# Antibody Fv design against a cyanobacterial ArsR-family transcriptional regulator

Target, an ArsR-family regulator from Cyanobacterium: MPSSNLSGMLTCFRALSDPIRLNVINLLQEKEMCVGDICLALKIAQPKLSFHLRVLRESGLLQTRQEGRWIYYRLNPLQFQALIESLAQSASD

Starting Fv: VH: EVQLQQSGPELVKPGASVKMSCKASGYNFTSDAMHWVKQKPGQGLEWIGFIRPKTGTTKYNEKFKGKATLTSDKSSSTAYMELSSLTSKDSAVYYCARGLSPDDSFGYWGQGTTLTVSS VL: DVLMTQTPLSLPVSLGDQASISCRSSQSLENDLGNTYLEWYLQKPGQSPKLLIYKVSNRFSGVPDRFSGSGSGTDFTLKISRVEAEDLGVYYCFQGTGFPETFGGGTKLEIK

Computed backbone of the complex, before any changes:
Amino acid sequence: MPSSNLSGMLTCFRALSDPIRLNVINLLQEKEMCVGDICLALKIAQPKLSFHLRVLRESGLLQTRQEGRWIYYRLNPLQFQALIESLAQSASD
Amino acid sequence: EVQLQQSGPELVKPGASVKMSCKASGYNFTSDAMHWVKQKPGQGLEWIGFIRPKTGTTKYNEKFKGKATLTSDKSSSTAYMELSSLTSKDSAVYYCARGLSPDDSFGYWGQGTTLTVSS
Amino acid sequence: DVLMTQTPLSLPVSLGDQASISCRSSQSLENDLGNTYLEWYLQKPGQSPKLLIYKVSNRFSGVPDRFSGSGSGTDFTLKISRVEAEDLGVYYCFQGTGFPETFGGGTKLEIK
């Protein structure tokens, strides 16, 4: 389990502990979005949003793809599943 | 040879709509985005938005939402821009430009379509 | 919107001179993946713009090596080592990193 590492789990929980980043995750439930689309949806200036997207990407919770010069962000389901499994083990034990 | 051939000049009255075209040749039309750029006389350049012909995906500068509508026809390798509810502020030259893969730089431009809106 | 400020607005030169045009952006043009989408275009009277430089310093196909681009972050420069008559016109910088994509106001390169 890559995210069963305490340091990796801590990084993910720190990334989740912000209302802007939780709103980003909510927006990305249905489809990938570029930074401009997310800025418009959340009414946040692009430099501020880019900081939050970097935090989420570096935690492994978001993945990116590039098309032309546009970066599209999407949820990383493997990383979320690893967190769920880690939490579930604590609840069982 | 890559060419982007735009439709001819338009003279229209306020309140009308116009649809201009950009016919592409010399490359795979669906491989690259088509961008549109406005230039008012004696002024600089303003990015309107793009269409990806492969998927129909569009992005618009917020200033042009509701004003411009971008479409394309893969079978004729032609991109279109419709401008609605025209006013004198819409009088300009409008360019199409091919966004070259992989960096989306505007390496090839149409010759421009001059739009004049006068009462 | 990302503001792109060019200086000077007008640059009179003699043929054979070196020319230097500055472009400054209101925010960094480096994206999350380390790419900087700063480009330079030349528009001659009565013509469409033409791409000169992409990604800060790469010359587009057919562009003479007397053109060079440099810079990073918010500060960028286009240099022409020996100005020729075909180089006259209006130079625009452009950024494609931020949304919306934006052009600078232009620099007119003209004969003294």

The site on the target combines helical residues, including Asp37, Gln46, Pro47, Arg54 and Arg57, with two strands carrying Gln66, Glu67 and Trp70 through Tyr73. Gly68 and Arg69 form the loop between those strands.

Every structure and binding effect described here is computed rather than measured. Numbering runs sequentially along each chain, not by an antibody scheme. The baseline is the best design so far, and each new design is made from it.

## Design 1

Against the baseline, light-chain D32E + F94E likely ties on binding. In CDR-L1, Glu32 keeps the hydrogen bond to target Tyr73 and replaces a backbone hydrogen bond to target Arg57 with a salt bridge. In CDR-L3, position 94 trades packing on target Arg69 for another salt bridge. The new charge pairs may only repay what they displace, and neither substitution is kept.

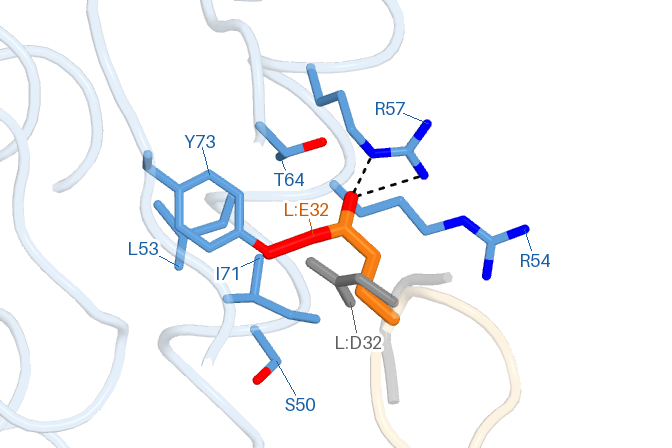
Light-chain D32E near target Arg57 and Tyr73, with the old side chain gray, the new one orange and target residues blue. Each close-up shows one of several predicted models, with close polar atoms joined by dashes; the description keeps to bonds found in a majority of the models.

## Design 2

Light-chain D32N + L33A is predicted to improve binding. Neutral Asn32 still hydrogen-bonds to target Tyr73 and now also to Arg54 and the Ser50 backbone. Ala33 only grazes target Gln66 and Ile71, where leucine packed. Because an amide both donates and accepts hydrogen bonds, asparagine may suit this polar patch better, though the two effects cannot be separated. Both substitutions enter the baseline.

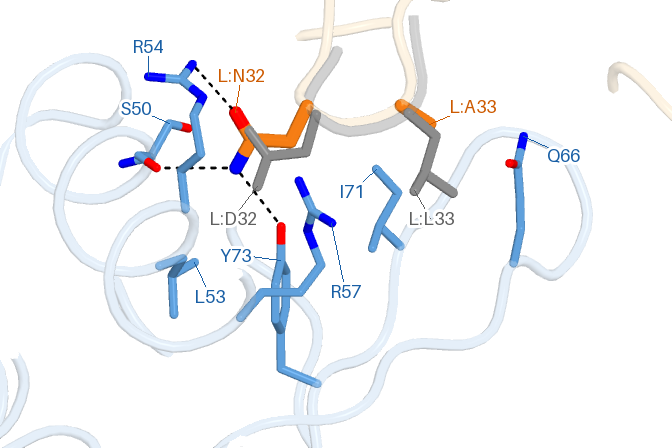
Light-chain D32N + L33A with target Ser50, Arg54, Gln66, Ile71 and Tyr73.

## Design 3

Heavy-chain T55S + T57E + light-chain Y37E yields a tighter predicted binder. Light-chain Glu37 gives up tyrosine's hydrogen bond to target Gln66 for a salt bridge with Arg69. In CDR-H2, previously unengaged position 57 now packs against and hydrogen-bonds to target Tyr72, despite the like charge of target Glu67 nearby. Heavy-chain Arg52 also gains a bond to that tyrosine, while position 55 stays out of steady contact. The glutamates plausibly drive the gain, and all three substitutions carry forward.

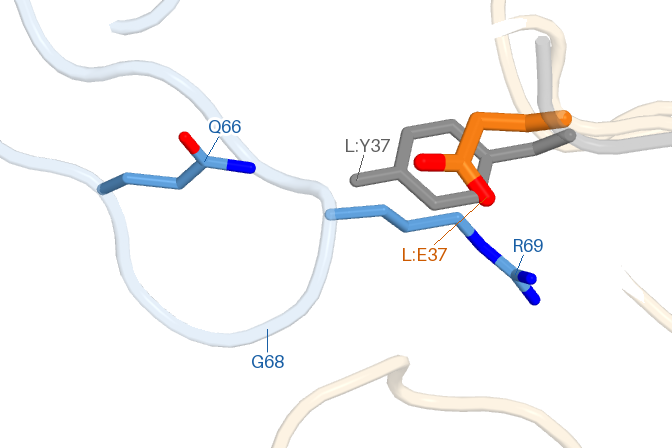
Light-chain Y37E with target Gln66, Gly68 and Arg69.

## Design 4

The heavy-chain D103E + light-chain G96A + E101P variant seems, in the model, to bind less strongly than the baseline. Light-chain Pro101 still packs on target Trp70 but cannot form glutamate's salt bridge with Arg69. New packing by light-chain Ala96 on that arginine apparently fails to compensate, and heavy-chain position 103 remains peripheral.

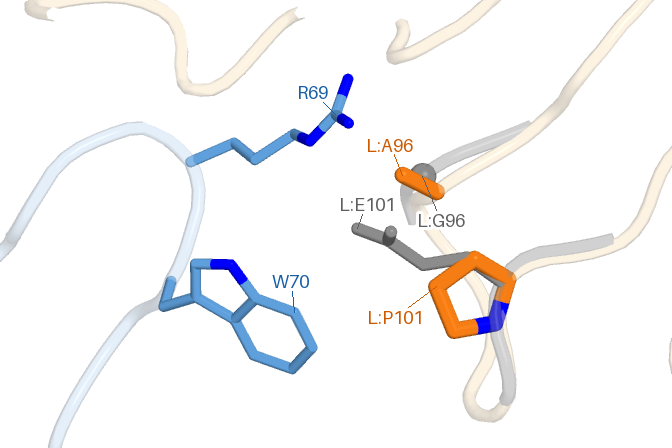
Light-chain E101P + G96A with target Arg69 and Trp70.

## Design 5

With light-chain N32E + A33F + F99Y, modelled binding drops. Glu32 keeps the bond to target Tyr73 but loses those to Ser50 and Arg54. Phe33 reaches beyond target Ile71 to Arg57 and Thr64, while light-chain Asn31 comes off Ile71. Tyr99 retains packing on target Gly36 and Trp70 but loses the backbone hydrogen bond to Gln46. The added bulk may cost more in polar contacts than it returns.

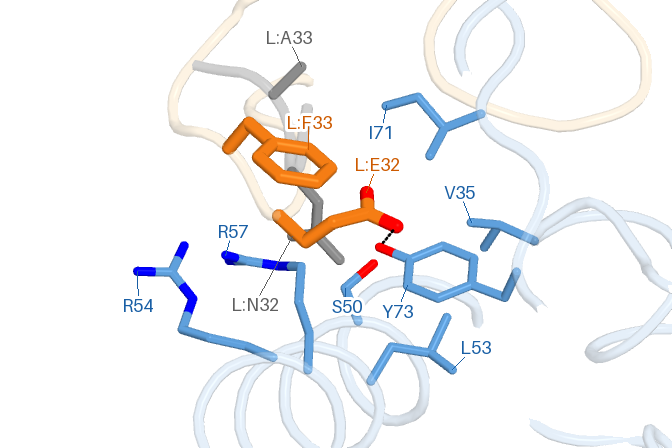
Light-chain N32E + A33F with target Ser50, Arg54, Arg57, Ile71 and Tyr73.

## Design 6

Heavy-chain F50L + R52K + F106L likely loses to the baseline by a wide margin. Leu50 still meets target Trp70, but heavy-chain Trp47 no longer does. Lys52 preserves arginine's salt bridge to target Glu67 and bond to Tyr72, without its packing on Glu67. Leu106 loses a faint contact with target Arg69. These conservative substitutions may loosen the fit against the strands.

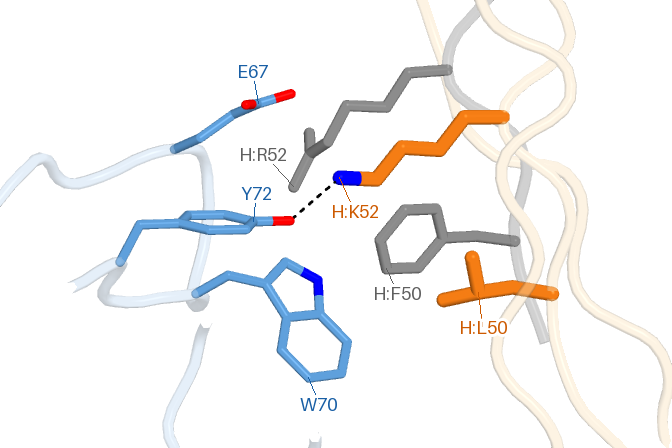
Heavy-chain R52K + F50L with target Glu67, Trp70 and Tyr72.

## Design 7

For heavy-chain P102I + light-chain N32K + E101H, the prediction is much poorer binding. No reliable complex emerges, so only the old contacts offer clues. Light-chain Lys32 would bring a positive charge toward target Arg54, and His101 would give up the salt bridge to Arg69. Heavy-chain Pro102 only brushes the target loop but may help shape CDR-H3.

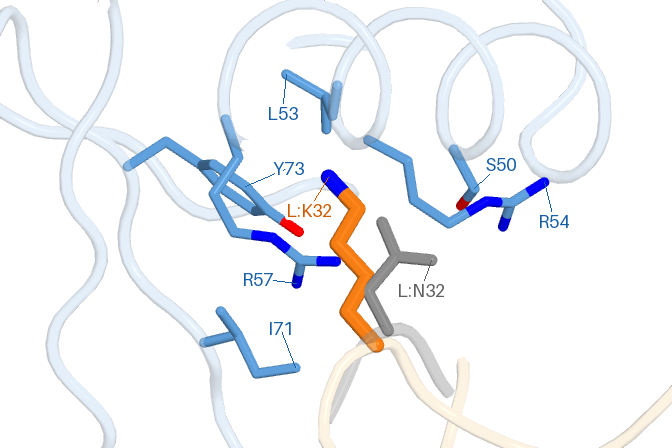
Light-chain N32K, laid onto the earlier design's pose, near target Arg54, Arg57 and Tyr73.

## Design 8

Heavy-chain F50K + light-chain G96Q + F99H yields a far looser predicted binder. The model cannot place it with confidence. Both replaced phenylalanines pack on target Trp70 in the baseline, so polar replacements plausibly spoil the tryptophan's nonpolar seat. Light-chain Gln96 also adds bulk where glycine just skims target Arg69.

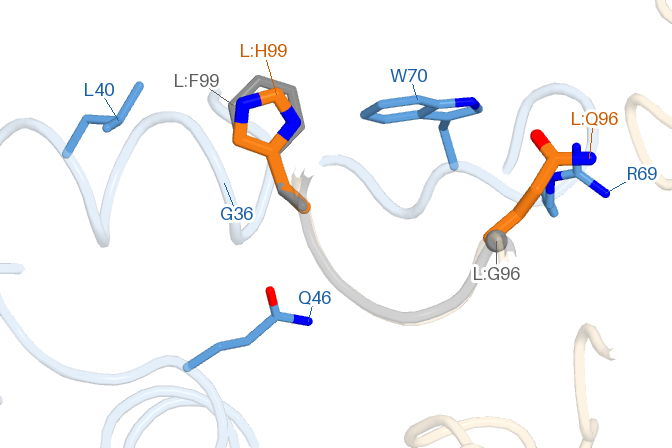
Light-chain F99H + G96Q, laid onto the earlier design's pose, near target Gly36, Gln46, Arg69 and Trp70.

## Design 9

The heavy-chain F106L + light-chain A33P variant appears to bind far less strongly in the model. Its placement is uncertain. Light-chain Ala33 packs on target Ile71 in the baseline, and proline could distort this part of CDR-L1. Heavy-chain Phe106 hardly reaches target Arg69, so any harm from leucine, also present in design 6, may be indirect.

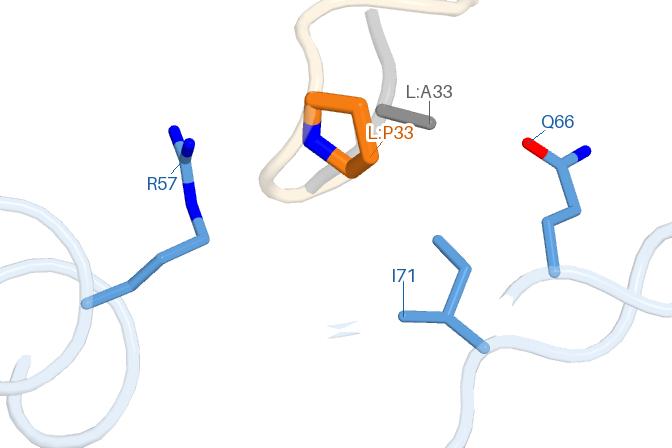
Light-chain A33P with target Arg57, Gln66 and Ile71.

## Design 10

With heavy-chain E57T + light-chain N32D + E37Y, modelled binding falls sharply. All three restore starting residues. Heavy-chain Thr57 leaves target Tyr72, and Arg52 loses its bond there too. Light-chain Tyr37 regains target Gln66 but gives up the Arg69 salt bridge. Light-chain Asp32 forms a salt bridge with target Arg54 but loses the Ser50 backbone. The result supports the three baseline residues as a group, without ranking them.

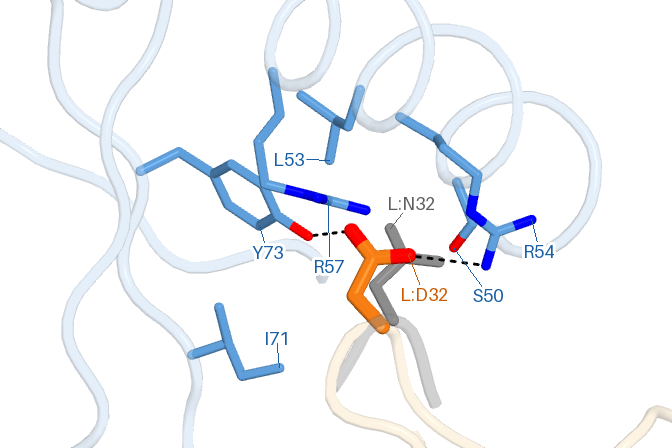
Light-chain N32D with target Ser50, Arg54, Arg57 and Tyr73.

## Design 11

Against the baseline, heavy-chain K59H + P102E + light-chain Q27R likely loses on binding. Heavy-chain His59 keeps packing on target Trp70 but drops lysine's contact with Cys34 and salt bridge to Asp37, a plausible cost of a shorter, mostly neutral side chain. Heavy-chain Glu102 stays marginal, and light-chain Arg27 adds target Gln46 to the existing Pro47 contact.

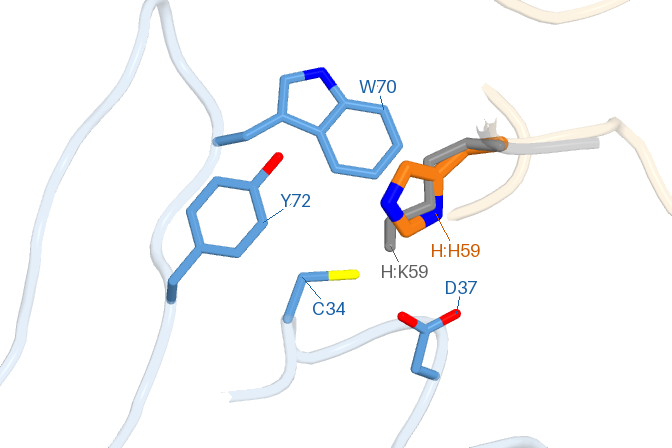
Heavy-chain K59H with target Cys34, Asp37, Trp70 and Tyr72.

## Design 12

Heavy-chain R52S + S105T + light-chain E39N is predicted to give much poorer binding. No dependable binding geometry is found. The substitutions remove the charges behind the salt bridges from heavy-chain Arg52 to target Glu67 and from light-chain Glu39 to target Arg69, and either loss could matter. Heavy-chain Ser105 has only a glancing contact with Arg69.

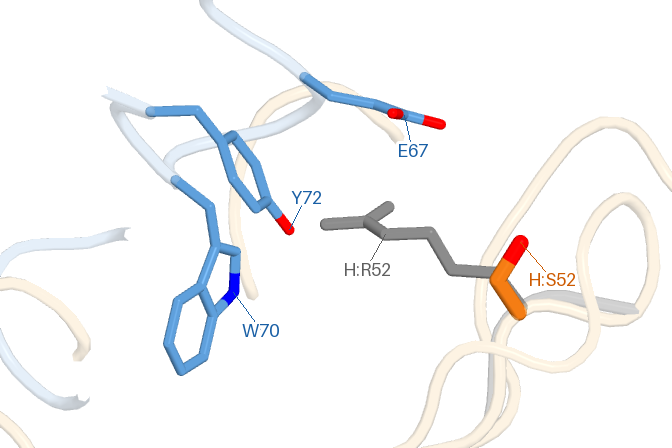
Heavy-chain R52S, laid onto the earlier design's pose, near target Glu67, Trp70 and Tyr72.

## Design 13

Heavy-chain E57F + light-chain T97I yields a much looser computed binder. Its position on the target is unresolved. Heavy-chain Phe57 removes the like charge near target Glu67 but cannot hydrogen-bond to Tyr72 through its side chain. Light-chain Thr97 binds target Gln46 through the backbone, so any effect of isoleucine may come from bulk or loop shape.

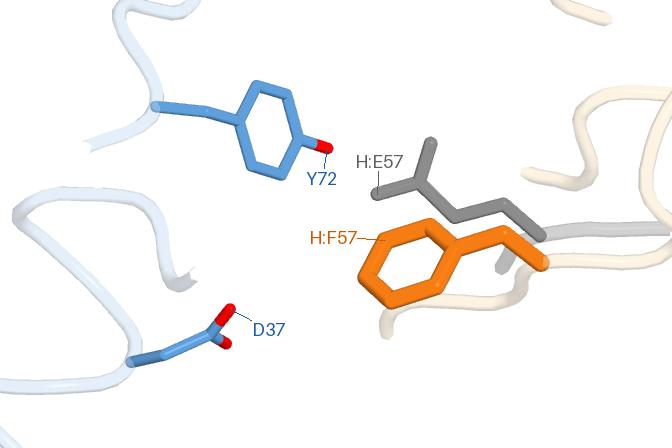
Heavy-chain E57F with target Asp37 and Tyr72.

## Design 14

The heavy-chain F50L + light-chain N32K variant seems to bind far less strongly, according to the model. As in design 7, no trustworthy complex forms with lysine replacing the asparagine bonded to target Ser50, Arg54 and Tyr73. Charge repulsion is a reasonable suspect, but heavy-chain Leu50, which removes a ring from beside target Trp70, also accompanied the loss in design 6.

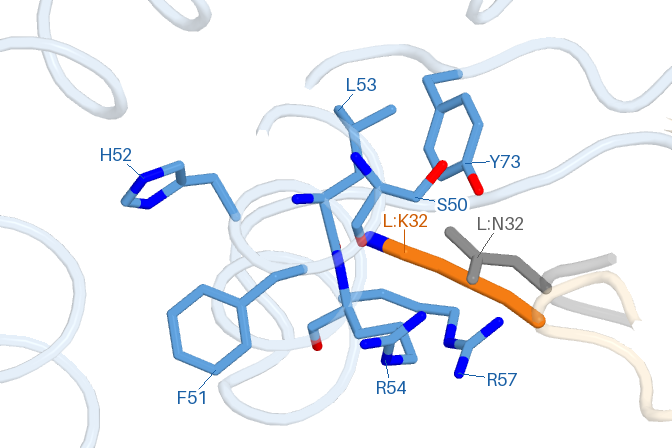
Light-chain N32K, laid onto the earlier design's pose, near target Ser50, Arg54, Arg57 and Tyr73.

## Design 15

With heavy-chain F106W + light-chain Q27M, modelled binding rises. Light-chain Met27 lays its flexible, nonpolar side chain on target Gln46 as well as Pro47. Heavy-chain Trp106 has no more hold on target Arg69 than phenylalanine did, but nearby Asp104 gains a salt bridge to it. The larger ring may reposition CDR-H3, though neither substitution is tested alone. Both join the baseline.

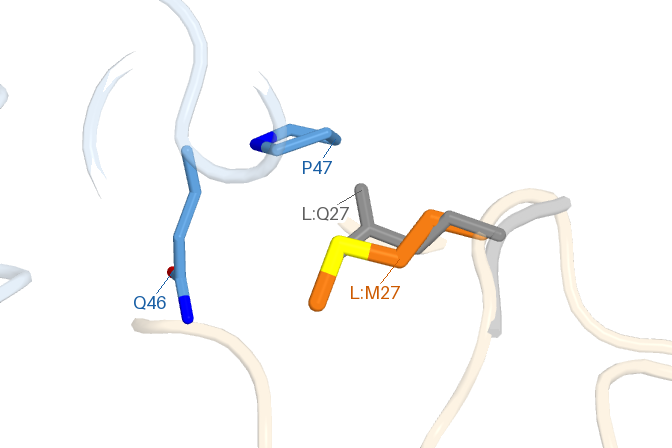
Light-chain Q27M with target Gln46 and Pro47.

## Design 16

Heavy-chain F50P + D104W likely loses heavily to the baseline. Trp104 packs on target Gly68 and Trp70 and keeps the backbone bond to Arg69, but lacks aspartate's salt bridge to Arg69 and hydrogen bond to Trp70. Light-chain Glu37 loses its salt bridge as well. Heavy-chain Pro50 still touches target Trp70, yet may strain CDR-H2, where Glu57 stops packing on target Tyr72.

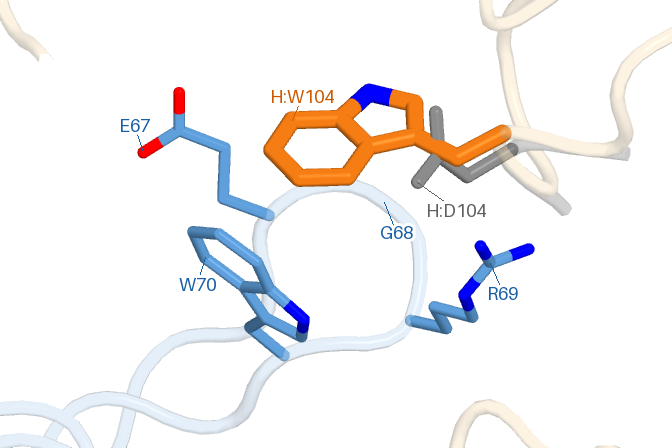
Heavy-chain D104W with target Glu67, Gly68, Arg69 and Trp70.

## Design 17

For light-chain A33F + F94Q, the prediction is much poorer binding. As in design 5, Phe33 spreads from target Ile71 onto Arg57 and Thr64, and light-chain Asn31 loses Ile71, suggesting crowding. Gln94 scarcely meets target Arg69, offering neither phenylalanine's packing nor the salt bridge that glutamate made in design 1.

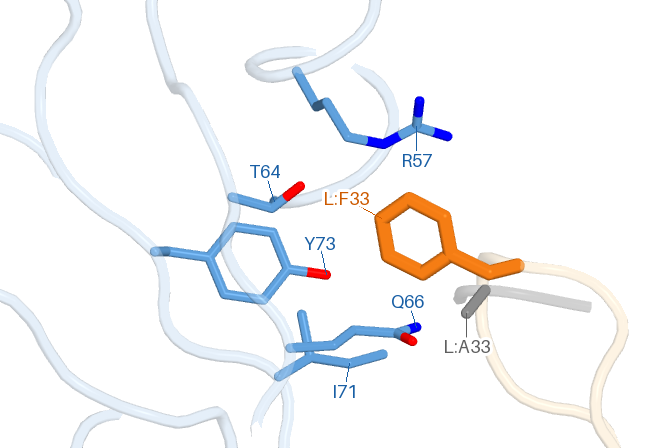
Light-chain A33F with target Arg57, Thr64, Gln66 and Ile71.

## Design 18

Heavy-chain D103R + S105G yields a far looser predicted binder. Both original residues only skirt the target loop. Arg103 makes no steady contact and Gly105 remains marginal, but Asp104 between them loses its salt bridge to target Arg69 and hydrogen bond to Trp70. Charge reversal or added flexibility may unsettle CDR-H3.

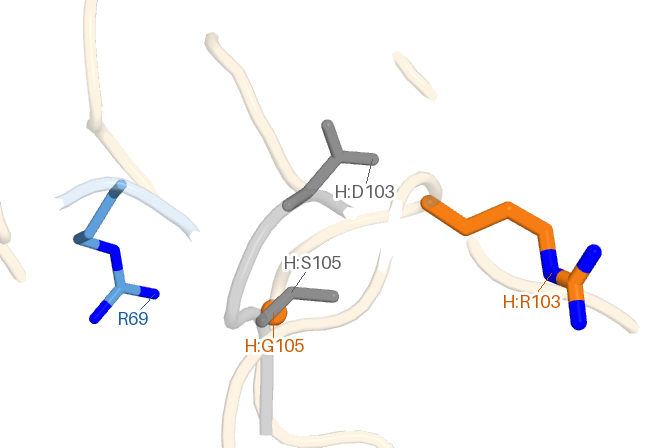
Heavy-chain D103R + S105G near target Arg69, with the old binder laid onto the new pose.

## What this target wants from a binder

Design 15 is the best overall, with a confidently modelled interface and far better predicted binding than the start. It carries heavy-chain T55S + T57E + F106W and light-chain Q27M + D32N + L33A + Y37E.

Final Fv: VH: EVQLQQSGPELVKPGASVKMSCKASGYNFTSDAMHWVKQKPGQGLEWIGFIRPKSGETKYNEKFKGKATLTSDKSSSTAYMELSSLTSKDSAVYYCARGLSPDDSWGYWGQGTTLTVSS VL: DVLMTQTPLSLPVSLGDQASISCRSSMSLENNAGNTELEWYLQKPGQSPKLLIYKVSNRFSGVPDRFSGSGSGTDFTLKISRVEAEDLGVYYCFQGTGFPETFGGGTKLEIK

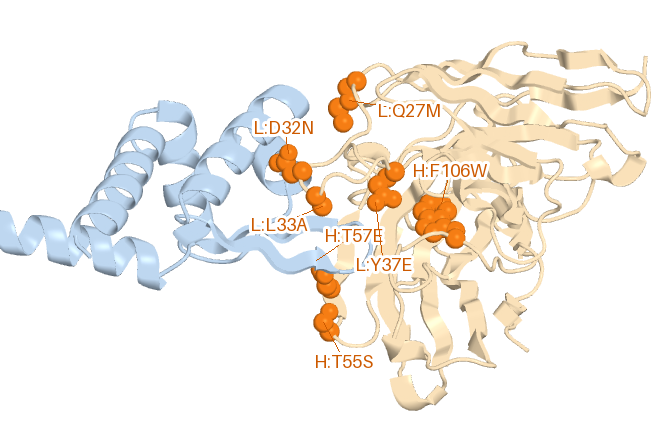
The final complex, with the target pale blue, the binder pale orange and side chains that differ from the start as orange spheres.

Because substitutions come in groups, the preferences at single positions are inferences. The predictions favor acids around target Arg69, supplied by heavy-chain Asp104 and light-chain Glu37, Glu39 and Glu101, with light-chain Phe94 packing alongside. For target Trp70, they favor an aromatic seat of heavy-chain Trp47 and Phe50 and light-chain Phe99.

In heavy-chain CDR-H2, they favor long, charged side chains: Arg52 for target Glu67, Lys59 for Asp37, and Glu57 for Tyr72. In light-chain CDR-L1, they favor a neutral amide at 32, a small residue at 33 and methionine at 27. Tryptophan at heavy-chain 106 may help indirectly.

The predictions argue against adding positive charge near the target's arginines, stripping away established salt bridges, replacing the rings around target Trp70, putting phenylalanine at light-chain 33, and introducing proline at contact positions.